Designing a nanobody against archaeal translation initiation factor 1A

The target is archaeal translation initiation factor 1A: MYKKRNNSTDEQISEGYIKLPRTKEFEMFAVVTKMEGANHLRARCADNVERLCRITGKMKKTVWIREGDLILIKVWYYQLSKADVVWRYLGPQRNALERKGHLKWLTNPEPIQK

The starting binder is a nanobody: EVQLVESGGGLVKPGGSLRLSCAASGFTISSYILAWFRQAPGKEREFVSAILTNGITGYVDSVKGRFTISRDNAKNSLYLQMNSLRAEDTAVYYCAALPARRLDFGEKYYWGQGTLVTVSS

This is the structural model for those sequences.
Amino acid sequence: MYKKRNNSTDEQISEGYIKLPRTKEFEMFAVVTKMEGANHLRARCADNVERLCRITGKMKKTVWIREGDLILIKVWYYQLSKADVVWRYLGPQRNALERKGHLKWLTNPEPIQK
Amino acid sequence: EVQLVESGGGLVKPGGSLRLSCAASGFTISSYILAWFRQAPGKEREFVSAILTNGITGYVDSVKGRFTISRDNAKNSLYLQMNSLRAEDTAVYYCAALPARRLDFGEKYYWGQGTLVTVSS
């Protein structure tokens, strides 16, 4: 979600503004586990589900995403194993999220499959 | 073996309520994404609601504010509370489970057999 407000959006660059998941919109954090080509990637999501994620819109031309990047995804209603990539976090943003406790899911055990 | 068994469907008047249940066996629901889908006569199966492994819920717009998805891990069961029912909610309702795996993209829903909900004036 990029919000254009008064055409001066420098706060999007600052460490103080960090886009957070809108859970009511089925958004969550994820970490890229594999680039799949054709504007797709695999990511381990905050609910510990690995999803095939689609890179759409302006992001596929303007944002370089690599394995290991922290991203924001939105889960598809009709295929809950798939998602769209909504945002990519830079290193300083990721560090701030970690310090604020938003990334604890990265170190917790995933749900156990029997 | 994995099984999902729906119950609670029936005939109800517009404005009424029903509670659907889905009992799971052969797996522990806590490690699965759980969902309700429905299929009206002559239409494709459509998403109704889901509850993710971390408790996040989602709803198709047409049921927001009227339907509530929930689960009870101790009873290994999924529920759908349906209030303010409308004729267009008439459908076979299916319980669905998707494994929360990291391994491949051949994701298969496990499906129940369905329970019929008829809303008639």

The site combines target strand residues, including M28 and V49, with loops around F26, D47, L80 and I112. Numbering runs sequentially along each chain, with no antibody scheme, and every replacement is in the binder. All structures and binding changes here come from a model's predictions, not from measurements.

What happens with S31T in CDR1 and R101K in CDR3, where the serine grazes target I112 and Q113 and the arginine grazes target V49? Predicted affinity holds about level, so the starting sequence remains the working design. T31 keeps its light contacts and K101 rests against target Q113, apparently to little effect.

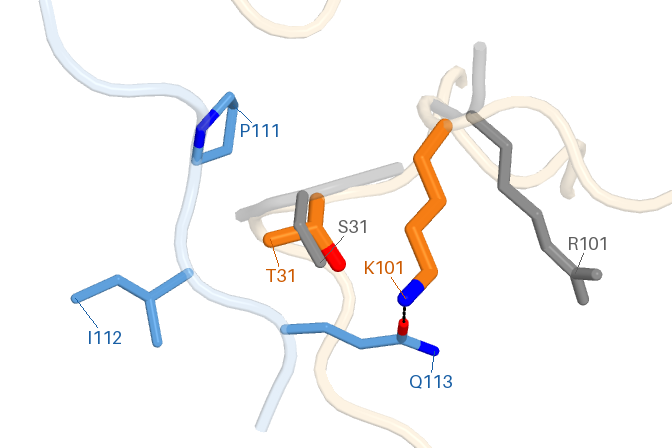
S31T and R101K are shown near target I112 and Q113, with old side chains gray, new ones orange and target residues blue. In every panel, a dashed line is a polar contact in that particular model; the discussion ignores those that don't recur across predictions.

What does I56V do to a CDR2 residue that lies against target T23 and F26? Predicted affinity rises sharply, and this mutant becomes the working design. Valine keeps both contacts and adds target M28, while binder T57 gains backbone hydrogen bonds with target T23 and E25. Some CDR3 contacts with target L80 and S81 are lost. Having one less carbon probably lets the two backbones approach and pair.

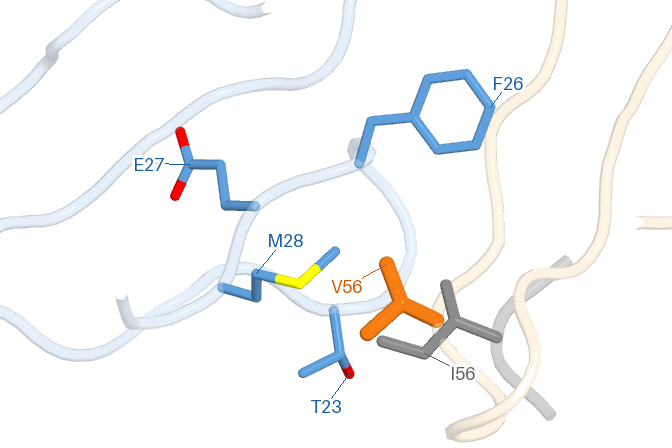
I56V is shown with target T23, F26 and M28.

How does the same trim fare in CDR1, where I33V shortens a side chain touching target L80? Predicted affinity hardly moves, and I33 stays. Valine still reaches that leucine, so the extra carbon seems dispensable.

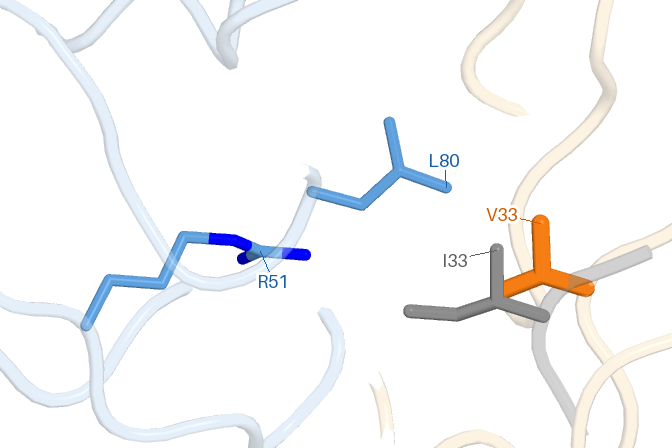
I33V appears beside target R51 and L80.

What if V56I restores isoleucine beside target T23, F26 and M28, while R102E reverses a CDR3 charge with no stable partner? Predicted affinity falls steeply. E102 finds no partner either, and binder T57 loses its backbone bonds. The earlier single replacement points to isoleucine as the cause.

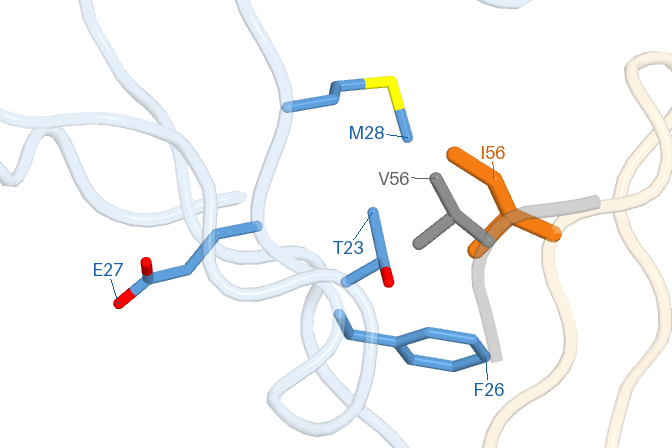
V56I is drawn with target T23, F26 and M28.

What comes of adding aromatic rings to CDR2 through A50W and G58Y, where alanine contacts target F26 and glycine brushes target K24 and F26? There is a large fall in predicted affinity. The model cannot place this mutant reliably, so crowding by either ring is only a guess.

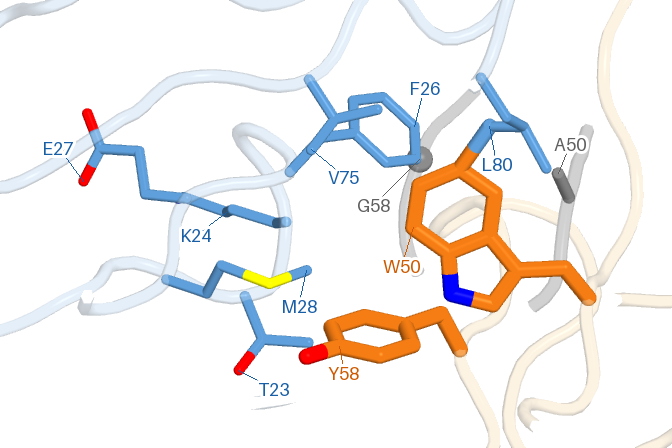
A50W and G58Y are shown near target K24, F26 and L80.

How does V56L compare with valine against target T23, F26 and M28? Predicted affinity falls a long way. Leucine misses target M28, and binder T57 loses its bonds to target T23 and E25. Like isoleucine, leucine seems too large for the backbones to pair.

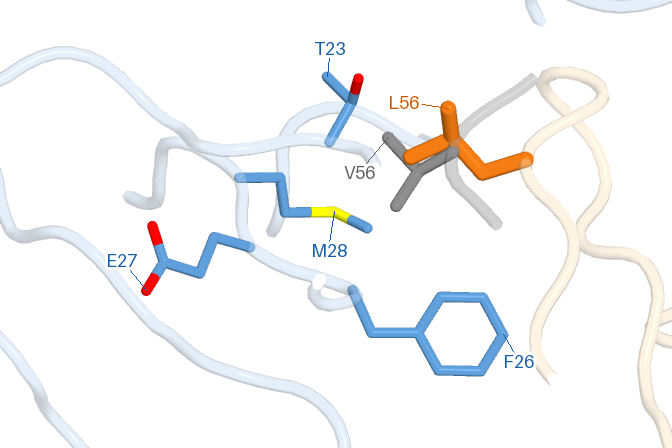
V56L appears with target T23, F26 and M28.

What follows from S31N, in light contact with target I112 and Q113, plus E107D in CDR3, where glutamate hydrogen-bonds to the backbone of target L80? Predicted affinity is essentially unchanged, and neither is kept. N31 settles against target I112, while D107 touches target Q79 and bonds to target L80 and S81. Extra hydrogen bonds need not help, perhaps because polar groups must give up water to form them.

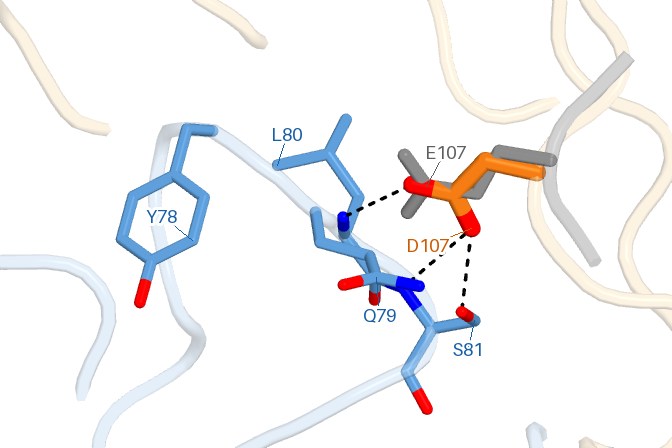
E107D is shown beside target Q79, L80 and S81.

What about pairing S31T, at the fringe of target I112 and Q113, with V56I, against target T23, F26 and M28? Predicted affinity falls heavily. The binder shifts, T31 makes no lasting contact, and T57 loses its backbone pairing. Since an earlier mutant tolerates S31T, isoleucine is the likelier cause.

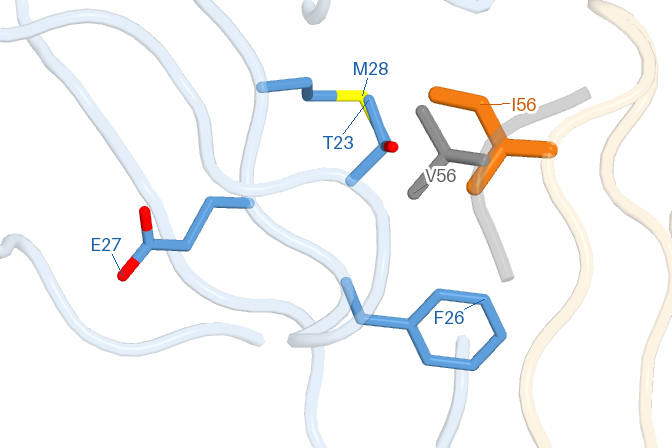
V56I is pictured among target T23, F26 and M28.

How does CDR3 respond to A100F and E107F, where alanine skims target V49 and glutamate bonds to the backbone of target L80? Predicted affinity falls sharply. F100 meets target V49 and P111, but F107 has no steady partner, and binder T57 loses backbone bonds. Phenylalanine cannot replace glutamate's hydrogen bond, though either replacement could be responsible.

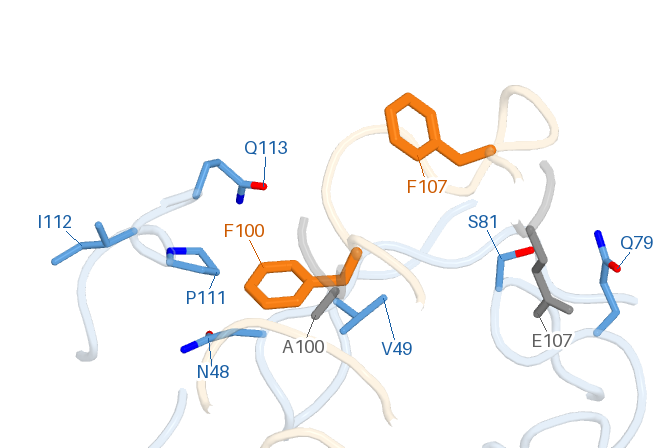
A100F and E107F appear near target V49, S81 and P111.

What is the effect of T28Y in CDR1 with N54K in CDR2, where threonine grazes target K114 and asparagine lies against target D47? The fall in predicted affinity is large. Y28 has no stable contact, and K54 still touches target D47, an opposite charge. These contacts do not explain the loss.

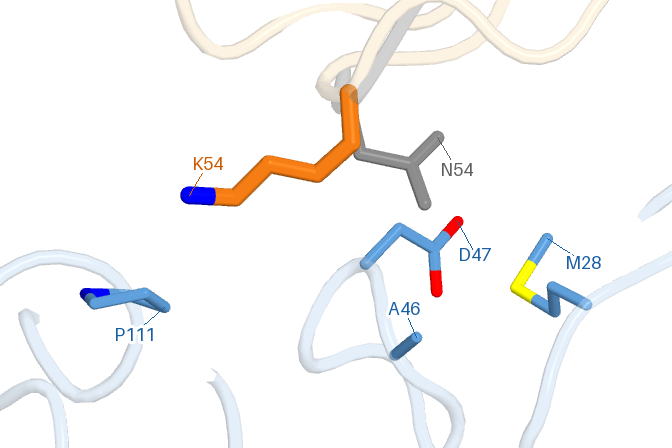
N54K is drawn near target A46 and D47.

What happens when L52G removes a CDR2 side chain from target F26, and E107D shortens the one bonded to target L80? Predicted affinity falls greatly. G52 scarcely reaches target F26, binder F47 loses that ring too, and D107 has no steady contact. Because an earlier mutant tolerates E107D, lost hydrophobic cover on the ring is the likelier reason.

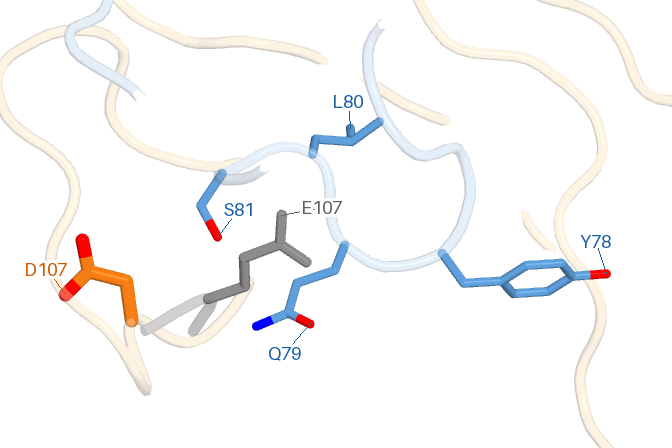
E107D is pictured with target Q79, L80 and S81.

What does S31N, lightly touching target I112 and Q113, do alongside A50W, which sits against target F26? Predicted affinity falls far, and no reliable binding arrangement emerges. An earlier mutant accepts S31N, which suggests that tryptophan overfills the space at binder position 50.

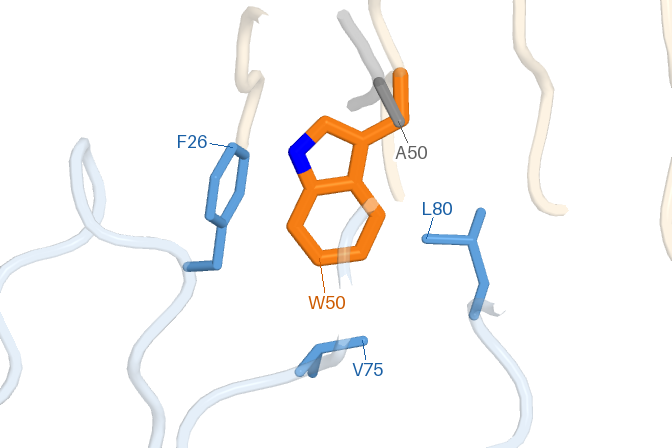
A50W appears with target F26, V75 and L80.

How do V56W and the CDR3 replacement L103H fare, where valine meets target T23, F26 and M28 and leucine meets target V49 and S81? Predicted affinity falls steeply. The binder moves, W56 loses target F26, H103 loses target V49, and T57 gives up backbone bonds. Excess bulk at position 56 fits this pattern, although histidine may contribute.

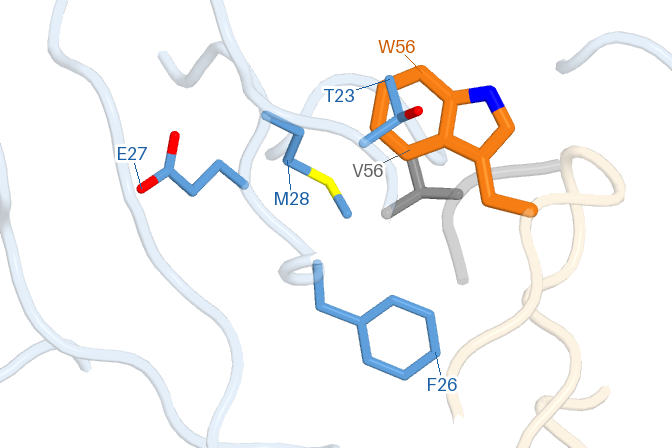
V56W is shown against target T23, F26 and M28.

What comes of G55D and T57Q in CDR2, where glycine has no stable contact and threonine pairs its backbone with target T23, E25 and F26? Predicted affinity rises, and both replacements enter the working design. D55 brushes target T23, while Q57 keeps the pairing and also lies against target K24. Glutamine's longer reach may help, but the two effects cannot be separated.

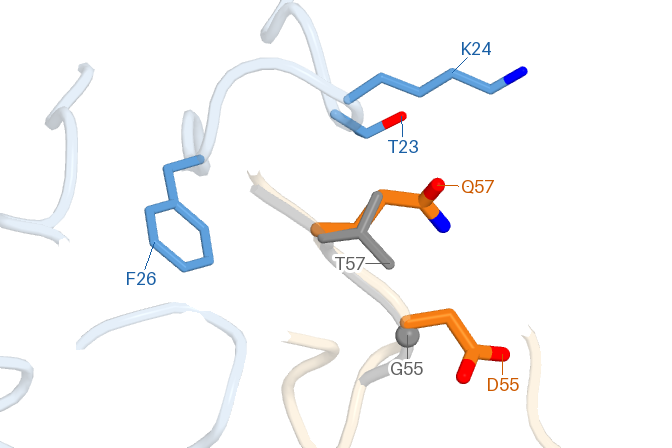
G55D and T57Q are drawn with target T23, K24 and F26.

What if V56I and Q57T restore the starting residues, where valine contacts target T23, F26 and M28 and glutamine holds the backbone pairing and target K24? Predicted affinity falls sharply. The binder shifts, I56 misses target M28, and T57 only grazes the loop. Binder D55 apparently cannot make up for isoleucine.

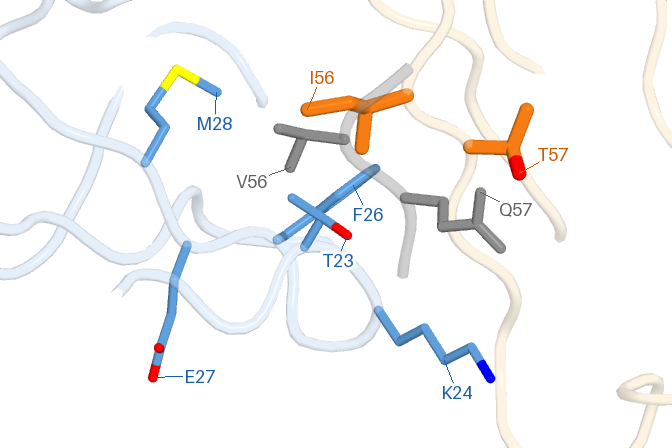
V56I and Q57T appear near target T23, K24, F26 and M28.

How do V56N and Q57L, which swap polar and nonpolar character, affect those same contacts? A large fall in predicted affinity follows. In the shifted complex, N56 keeps target T23 and bonds to the backbone of target E27 but leaves target F26 and M28, and L57 lacks the pairing. Position 56 probably needs to be nonpolar as well as small, though leucine may share the blame.

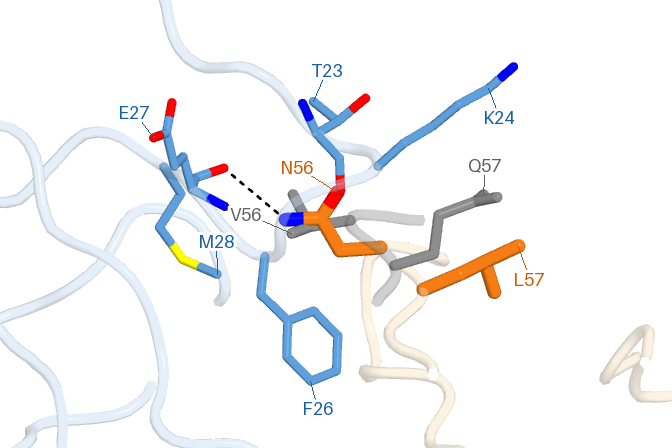
V56N and Q57L are shown with target T23, F26 and E27.

What does G58N do alone, where glycine lightly touches target K24 and F26? Predicted affinity falls heavily. N58 contacts target F26 and hydrogen-bonds to target T23, K24 and Y77, but the binder moves, and its F47, A50 and V56 all lose their hold on that phenylalanine. A side chain here seems to disrupt the hydrophobic cluster, which would also fit the G58Y mutant.

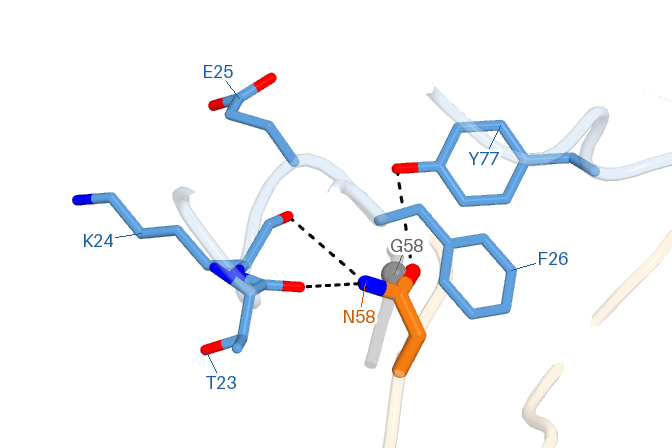
G58N is drawn with target T23, K24, F26 and Y77.

The best design carries G55D, I56V and T57Q, with predicted affinity far above the start: EVQLVESGGGLVKPGGSLRLSCAASGFTISSYILAWFRQAPGKEREFVSAILTNDVQGYVDSVKGRFTISRDNAKNSLYLQMNSLRAEDTAVYYCAALPARRLDFGEKYYWGQGTLVTVSS

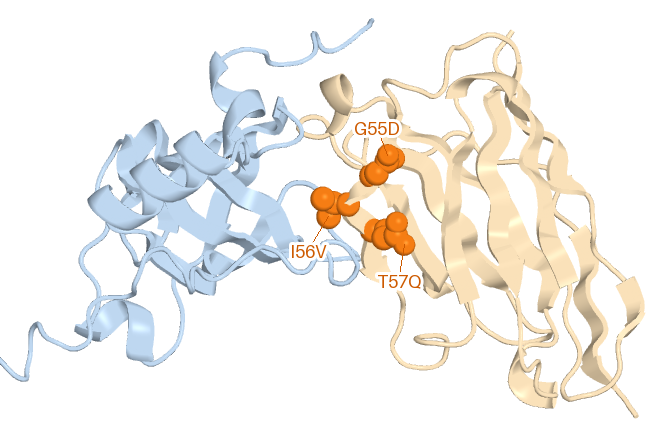
The final complex shows the target in pale blue, the binder in pale orange and the changed side chains as orange spheres.

The predictions favor a binder that surrounds target F26 with nonpolar side chains, here F47, A50, L52 and V56, and pairs the backbone of position 57 with target T23, E25 and F26. Small, nonpolar valine at binder position 56 is the clearest preference. Glycine suits position 58, and probably alanine suits 50 and leucine 52, while polar D55 and Q57 are favored as a pair. Around this core, binder I33 and L103 cover target L80, binder N54 meets target D47, and binder K64 forms a salt bridge with target E25.

The predictions argue against extra bulk at binder positions 56 and 58, and probably 50, and against stripping the side chain from 52. Conservative replacements at 31, 33 and 101 appear to offer little, and new hydrogen bonds do not compensate when the fit around target F26 is lost.